# A minibinder against a bacterial aldehyde-activating protein

The binder covered a patch of a bacterial aldehyde-activating protein made up of strands, a short helical turn and neighboring loops. This surface offered acidic side chains, accessible backbone groups and some nonpolar area. All structures here were computed, and each outcome reflects a prediction about the interface rather than a measurement of affinity.

Target sequence: MSKELAGASGQCLCGTVRFEVNGTISAFHICYCSRCRHSTGSAHASNLFTDPKNICWISGEDSIQRFELASAQSWAKQFCKVCGSGVPYINRAGTRLVIPAGSLNENLQIAPDDRIFCEDRCTWVESIQDSPEFPALPEKI

Starting minibinder, 86 residues: GGLSEEEEEEALEEAKELWEEFKRRYWEAVKSGELSEEDVERLLYLKDKIKEKLEKYPELAQYELRFKVKAEHFEELVEEQRKKSQ

Computed backbone of the complex, before any changes:
């Protein structure tokens, strides 16, 4: 089944940068490489990929900051310079729009295609599935 | 030499206004799948004016990639519409 976003809205944490995505999603990767971990401050990066033409920046375009890692063959990110949150960016080759999945406002119905660079995955990630679940903050004991 | 601070600010604001109008009209056409003849004419005008601004004012370099992507896609949409109306 093709993966489609129909005018899906997204934003940074503070709401300064807002965007919409319309079109076919070509890939959805969960990446555990060290650069993705350092970039997100989390176990991985969860990224959707699509054609660069498929995004429109609704507001806050002047607050977007791009960073390209000089030591890397092909690594970039964009973020809101007010709050630091990752926002979509065009890769260095210019061929794909990369969308941090968490920057989309709607509950995403698209499942990830794969998990990549798993040899770099932090071992604590294996324990997450065993952790207790709470609908909100845990109750104090 | 270079532009005064006031002249640079005015040029940036004008470019932003052109860009916002282009984005708004362009994106509505993408979502609806339809371009009116009026929209085609206006978007072509805006595209040319934005290109002039990007060429004249290096301070606008941050917009260049985004503009190129949208301009190319808009040109594809116009070509597709013209083929349908033949």
């Amino acid at each position: 089944m093709s993966k489609e976003l129909a005018g899906a809205s997204g934003q940074c944490l503070c709401g300064t940068v807002r965007f919409e995505v319309n079109g076919t999603i070509s890939a959805f990767h969960i990446c555990y490489c060290s650069r993705c971990r350092h970039s997100t401050g989390s176990a991985h990066a969860s990224n959707l990929f699509t054609d660069p033409k498929n995004i429109c920046w609704i507001s806050g375009e002047d607050s977007i900051q791009r960073f390209e890692l000089a030591s890397a063959q092909s690594w970039a990110k964009q973020f809101c310079k007010v709050c630091g949150s990752g926002v979509p960016y065009i890769n260095r080759a210019g061929t794909r729009l990369v969308i941090p999945a968490g920057s989309l406002n709607e509950n995403l119905q698209i499942a990830p295609d794969d998990r990549i660079f798993c040899e770099d995955r932090c071992t604590w990630v294996e324990s997450i599935q065993d952790s207790p679940e709470f609908p909100a903050l845990p109750e104090k004991i | 030499g270079g532009l005064s601070e006031e002249e640079e600010e005015e040029a940036l604001e004008e470019a932003k206004e052109l860009w916002e109008e282009f984005k708004r009209r362009y994106w509505e056409a993408v979502k609806s799948g339809e371009l009116s003849e009026e929209d085609v004419e206006r978007l072509l005008y805006l595209k040319d004016k934005i290109k002039e601004k990007l060429e004249k004012y290096p301070e606008l370099a941050q917009y260049e990639l985004r503009f190129k992507v949208k301009a190319e896609h808009f040109e594809e949409l116009v070509e597709e519409q013209r083929k349908k109306s033949q």

In the starting model, binder helix 1 laid Lys23 and Trp27 against the strand carrying target Cys56, flanked by salt bridges from binder Lys16 to target Asp62 and from binder Lys31 to target Glu20. Binder helix 3 covered the target's helical turn at Pro52 and Lys53 and reached its loop residues Glu61, Asp62 and Ile90. Each variant was made from the current lead, meaning the best design so far, and compared with it. All mutations were in the binder.

## Helix 1 against the strands and acidic loop

Trp27Asn was predicted to destabilize the complex severely. The tryptophan had hydrogen-bonded to target Glu20 and lain against that residue as well as target Asn22, Asn54, Ile55 and Cys56. With asparagine, the binder could not be placed reliably. A small amide can donate a hydrogen bond, but probably could not replace the broad face of the indole ring.

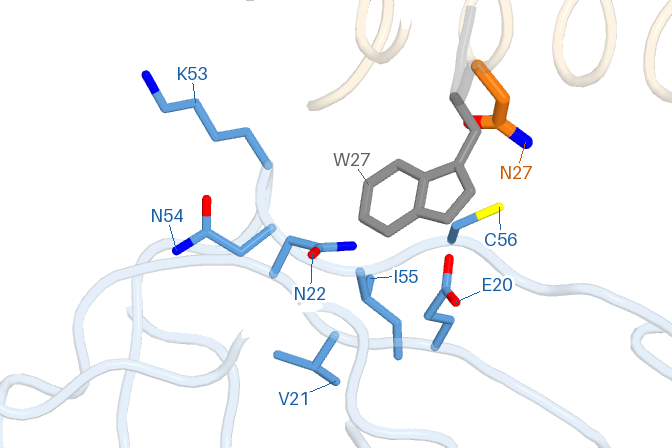
Trp27Asn near target Glu20, Asn22 and Cys56, with the old side chain in gray, the new one in orange and target residues in blue. These views use one predicted model apiece and draw its polar contacts as dashes; the description keeps to bonds found in a majority of the models.

Lys23Glu, a turn earlier on the helix, was computed to be highly unfavorable. The lysine had rested on target Cys56, hydrogen-bonded to the backbone of target Trp57 and formed a salt bridge with target Glu61. No dependable binding mode emerged for the glutamate variant, plausibly because it brought a negative charge toward an acidic partner.

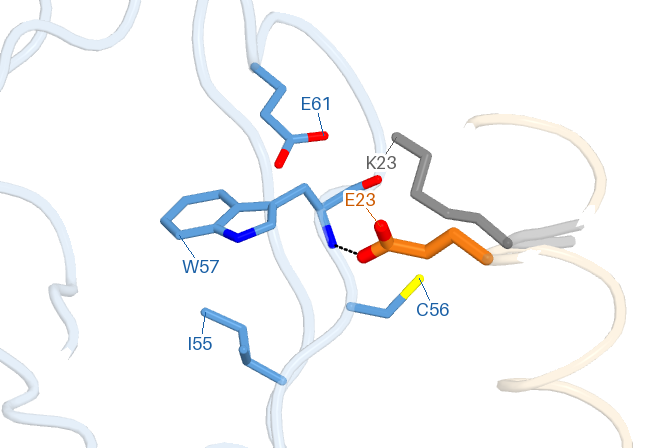
Lys23Glu with target Ile55, Cys56, Trp57 and Glu61.

Lys23Asn reduced predicted binding and also left the binder's placement uncertain. Asparagine is neutral, so repulsion was unlikely to be the whole explanation at this position. The lysine's reach and positive charge seemed useful in themselves.

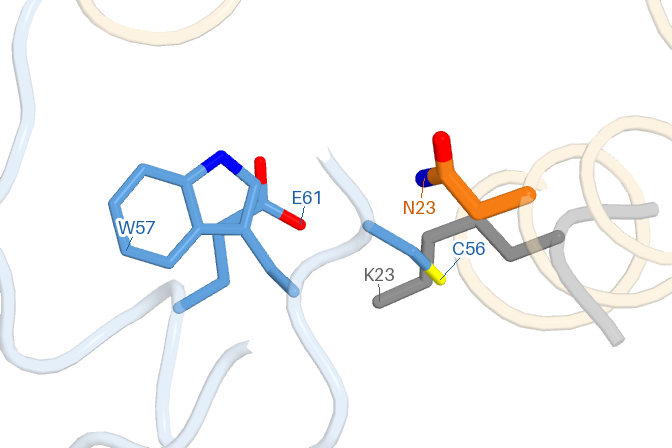
Lys23Asn beside target Cys56, Trp57 and Glu61.

Lys16Arg was predicted to be neutral and was not kept. The salt bridge to target Asp62 gave way to a glancing contact, while binder Trp27 gained packing against target Val21. Either these changes offset each other or the bridge contributed little, as is common for exposed ion pairs.

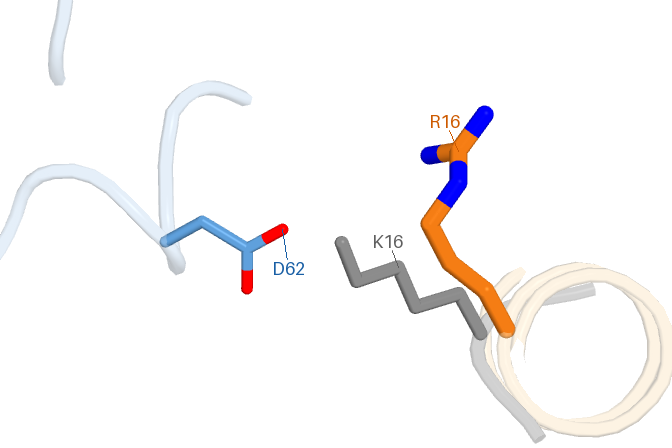
Lys16Arg next to target Asp62.

## Helix 3 over the loops and helical turn

Leu65Lys was predicted to be strongly deleterious. Leucine had made a hydrophobic contact with target Ile90, and the lysine variant had no trustworthy docked arrangement. A likely reason is the cost of stripping water from a charged group beside a nonpolar side chain.

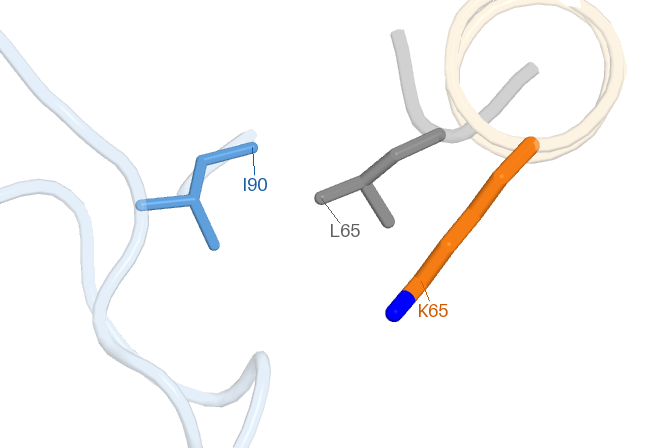
Leu65Lys near target Ile90, with the variant superimposed on the earlier design's pose.

Arg66Thr left predicted binding essentially unchanged, so the starting design remained the current lead. Arginine had lain against target Glu61 and formed a salt bridge with it, whereas threonine only grazed target Trp57, Glu61 and Ile90. Despite its complementary charge, the arginine apparently brought little net benefit.

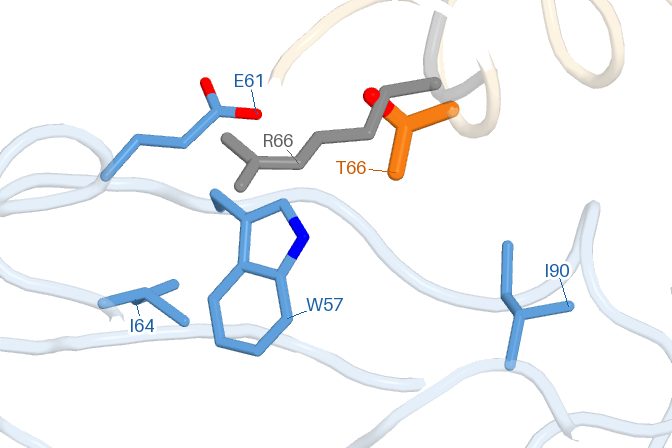
Arg66Thr among target Trp57, Glu61, Ile64 and Ile90.

Tyr63Ser was computed to be unfavorable. The tyrosine had hydrogen-bonded to target Asp62, but serine made no consistent contact with the target, presumably because its hydroxyl sat too close to the helix. Binder Lys70 also lost its hydrogen bond to the backbone of target Lys53.

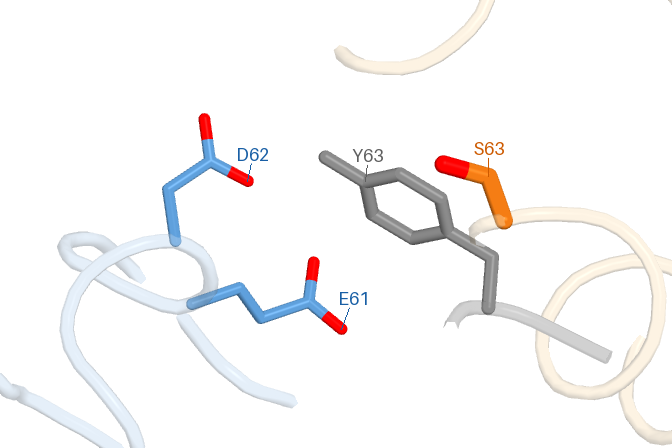
Tyr63Ser with target Glu61 and Asp62.

Val69Ile was predicted to stabilize the complex substantially, and this variant became the current lead. Like valine, isoleucine sat against target Pro52 and Lys53, and binder Trp27 picked up a contact with target Val21. The extra carbon may have fitted more closely against the proline ring and the nonpolar stem of the lysine.

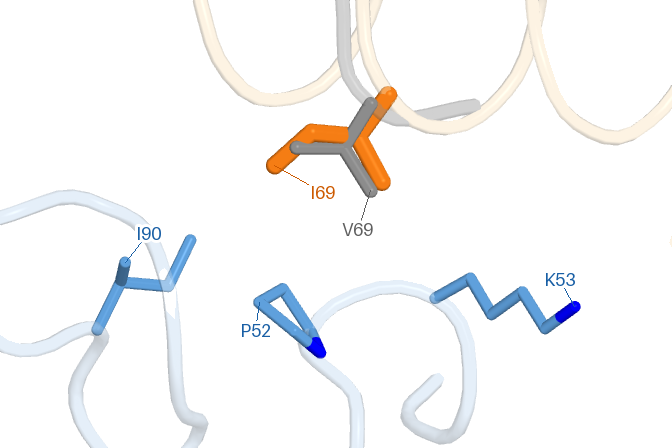
Val69Ile alongside target Pro52, Lys53 and Ile90.

## The strand surface around target Glu20 and Cys56

With Ile69 in place, Trp27Ser sharply reduced predicted binding. The indole had spanned the target segments from Glu20 to Asn22 and from Asn54 to Cys56. Serine could cover little of that area, which may be why the model found no convincing position for the binder.

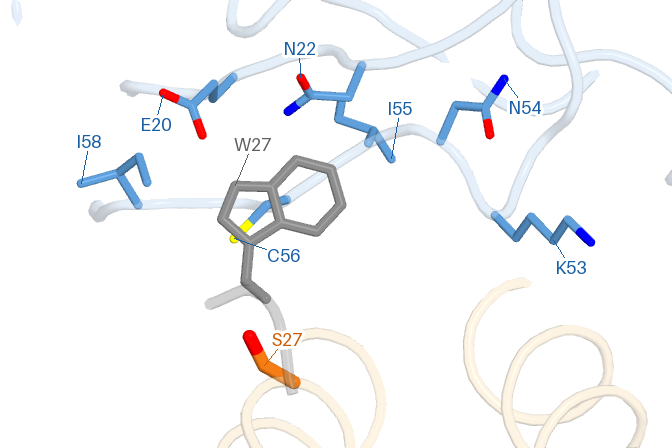
Trp27Ser near target Glu20, Asn22, Asn54, Ile55 and Cys56.

Trp27Leu was likewise computed to be very unfavorable, with no reliable complex to inspect. Leucine is hydrophobic, but lacks both the flat ring and the donor for a hydrogen bond to target Glu20. Nonpolar character alone appeared insufficient.

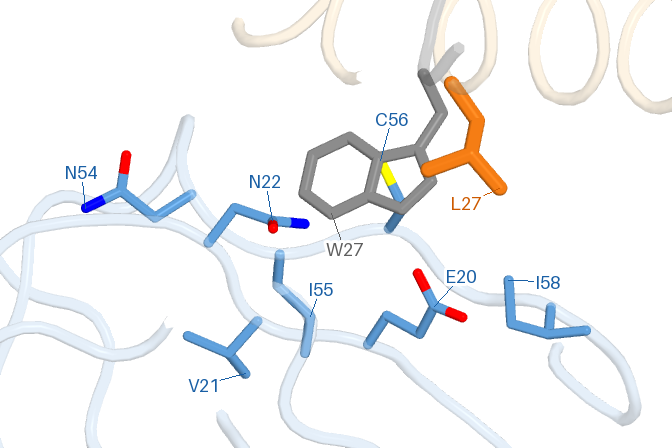
Trp27Leu with target Glu20, Val21, Asn22 and Cys56.

## Helix 3 at target Lys53 and Glu61

His73Phe was predicted to destabilize the complex markedly. Both rings leaned on target Lys53, although binder Lys70 lost its hydrogen bond to that residue's backbone. The smaller, polar imidazole may suit this site better, but the contacts did not explain so large an effect.

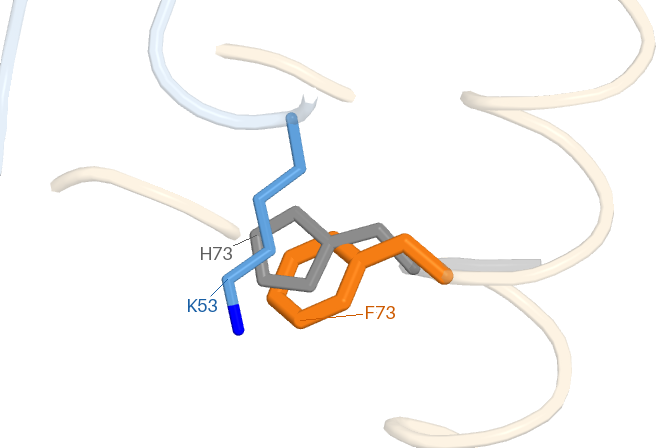
His73Phe beside target Lys53.

Arg66Asn improved predicted binding and joined Ile69 in the current lead. A hydrogen bond to target Glu61 replaced the arginine's packing and salt bridge. Since threonine had been neutral here, albeit before Ile69 was added, the gain may have come from a well-placed amide more than from shortening alone. The bond from binder Lys70 to the target Lys53 backbone disappeared here too, suggesting that it was dispensable.

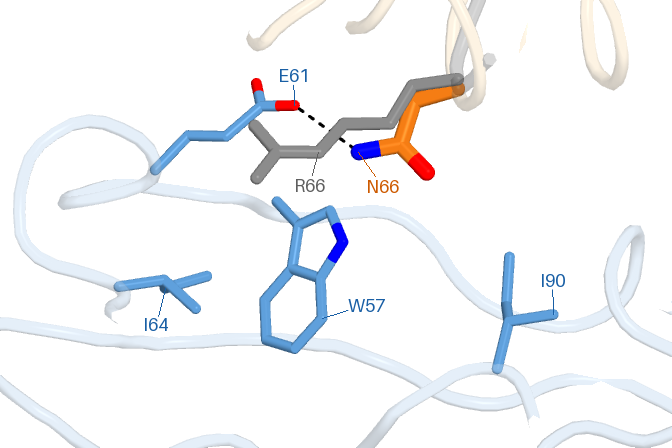
Arg66Asn among target Trp57, Glu61, Ile64 and Ile90.

## Helix 1 along the target's Cys56 strand

Lys23Ile was predicted to be highly deleterious. Isoleucine merely brushed target Cys56 and Trp57, and could supply neither the lysine's hydrogen bond to the Trp57 backbone nor its salt bridge with target Glu61. Binder Glu76 gained a salt bridge to target Lys53, and the binder's own Glu20 no longer sat near the like-charged target Glu61, but these changes evidently did not compensate.

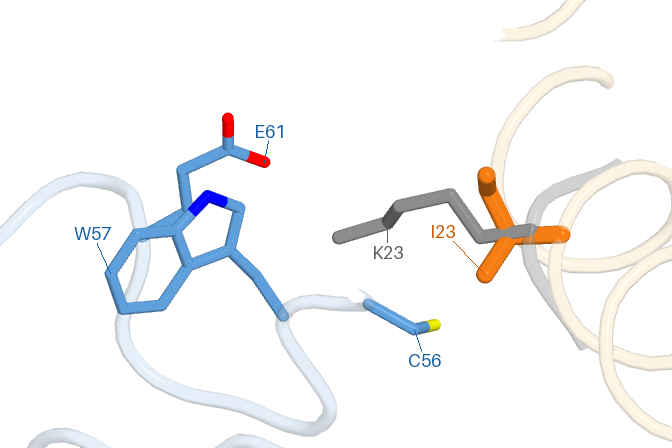
Lys23Ile with target Cys56, Trp57 and Glu61.

Predicted binding was greatly reduced by Trp27Ile, and the binder's position became uncertain. As with leucine, a branched aliphatic group seemed unable to reproduce the indole's wide contact across the strands or its hydrogen bond to target Glu20.

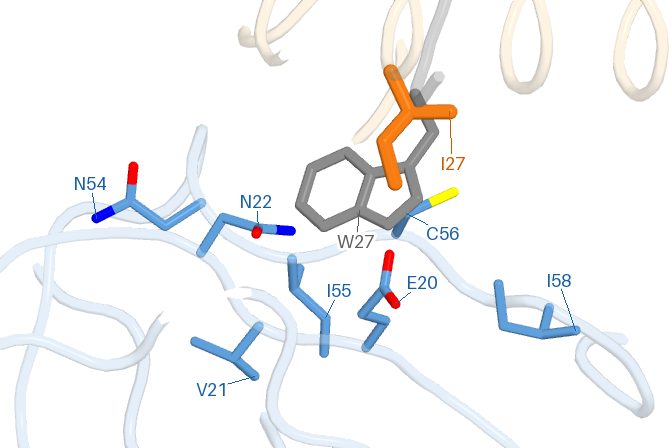
Trp27Ile near target Glu20, Val21, Asn22, Ile55 and Cys56.

## The turn at target Pro52 and Lys53

Ile69Val, which restored the starting residue while keeping Asn66, was computed to be unfavorable. Valine still touched target Pro52 and Lys53, but binder Lys23 lost its packing against target Cys56. Isoleucine had now been preferred in two backgrounds, consistent with a closer fit against the same partners.

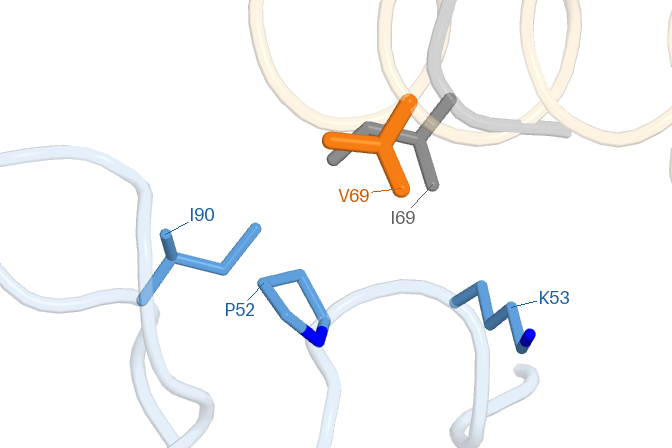
Ile69Val alongside target Pro52, Lys53 and Ile90.

His73Arg was predicted to be deleterious. Arginine kept the histidine's packing against target Lys53 but placed a positive charge close to it. Repulsion may have contributed, though it could not account for the phenylalanine result. Together, the variants suggested a preference for a compact, polar and largely uncharged side chain.

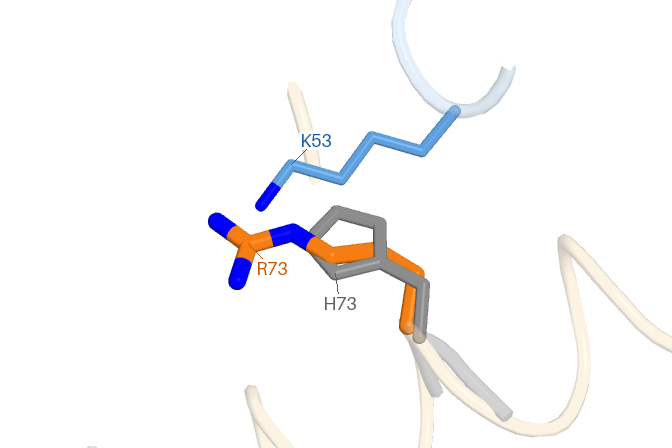
His73Arg next to target Lys53.

## Both helices around target Ile55

Trp27Gln was predicted to destabilize the complex greatly. Glutamine could in principle donate a hydrogen bond to target Glu20, as the indole had, yet no well-defined binding mode emerged. Neither polar nor aliphatic replacements had served, pointing to tryptophan's combination of size, flatness and a donor group.

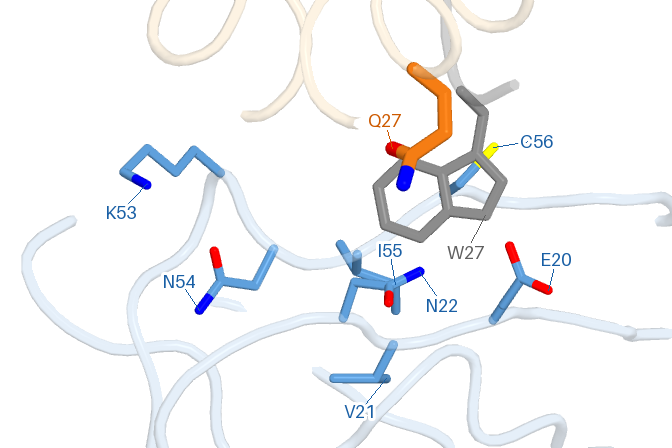
Trp27Gln with target Glu20, Asn22, Asn54, Ile55 and Cys56.

Lys70Gln, on helix 3, was predicted to be beneficial and was kept. The lysine had still hydrogen-bonded to the backbone of target Ile55, while glutamine only skimmed target Ile55 and Cys56, so the contacts did not explain the gain. One possibility is that removing a positive charge near target Lys53 eased repulsion or the cost of shedding water.

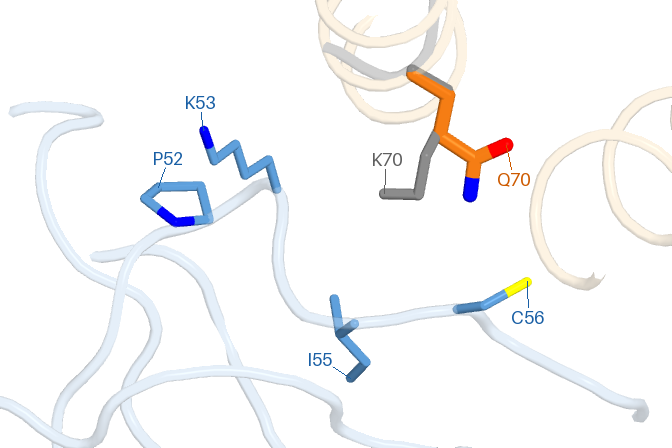
Lys70Gln among target Pro52, Lys53, Ile55 and Cys56.

## The interface as a whole

The best design of the run was Arg66Asn/Val69Ile/Lys70Gln, with all its mutations on helix 3. Its predicted binding was much improved over the start, and its interface was modelled with confidence.

Final sequence: GGLSEEEEEEALEEAKELWEEFKRRYWEAVKSGELSEEDVERLLYLKDKIKEKLEKYPELAQYELNFKIQAEHFEELVEEQRKKSQ

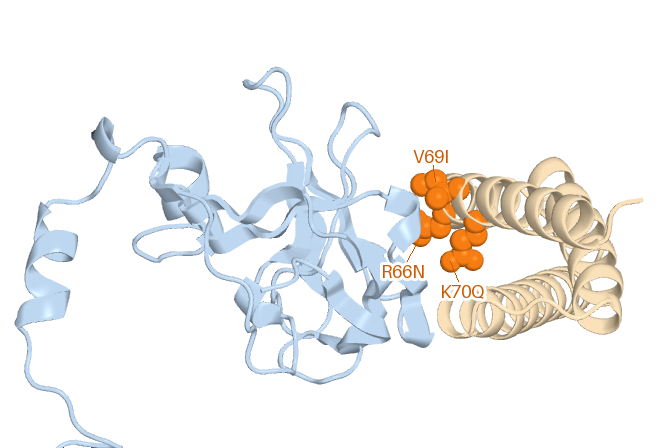
The final complex, with the target in pale blue, the binder in pale orange and the Arg66Asn/Val69Ile/Lys70Gln side chains as orange spheres.

On binder helix 1, the predictions favored tryptophan at position 27, lying across the strands and hydrogen-bonding to target Glu20, and lysine at 23, reaching both the target Trp57 backbone and target Glu61. On helix 3, they favored hydrophobic packing from leucine at 65 against target Ile90 and from isoleucine at 69 against target Pro52 and Lys53. Around these, the preferred side chains were polar: tyrosine at 63 to reach target Asp62, asparagine at 66 for target Glu61, glutamine at 70 and histidine at 73.

The changes to avoid, by the same predictions, were a smaller residue at 27 or 63, loss of the long cationic side chain at 23, lysine at 65, and phenylalanine or arginine at 73. Although the target patch carried several acidic residues, positive charge on the binder was favored only in particular places: lysine was preferred at 23, while neutral amides were computed to serve better at 66 and 70.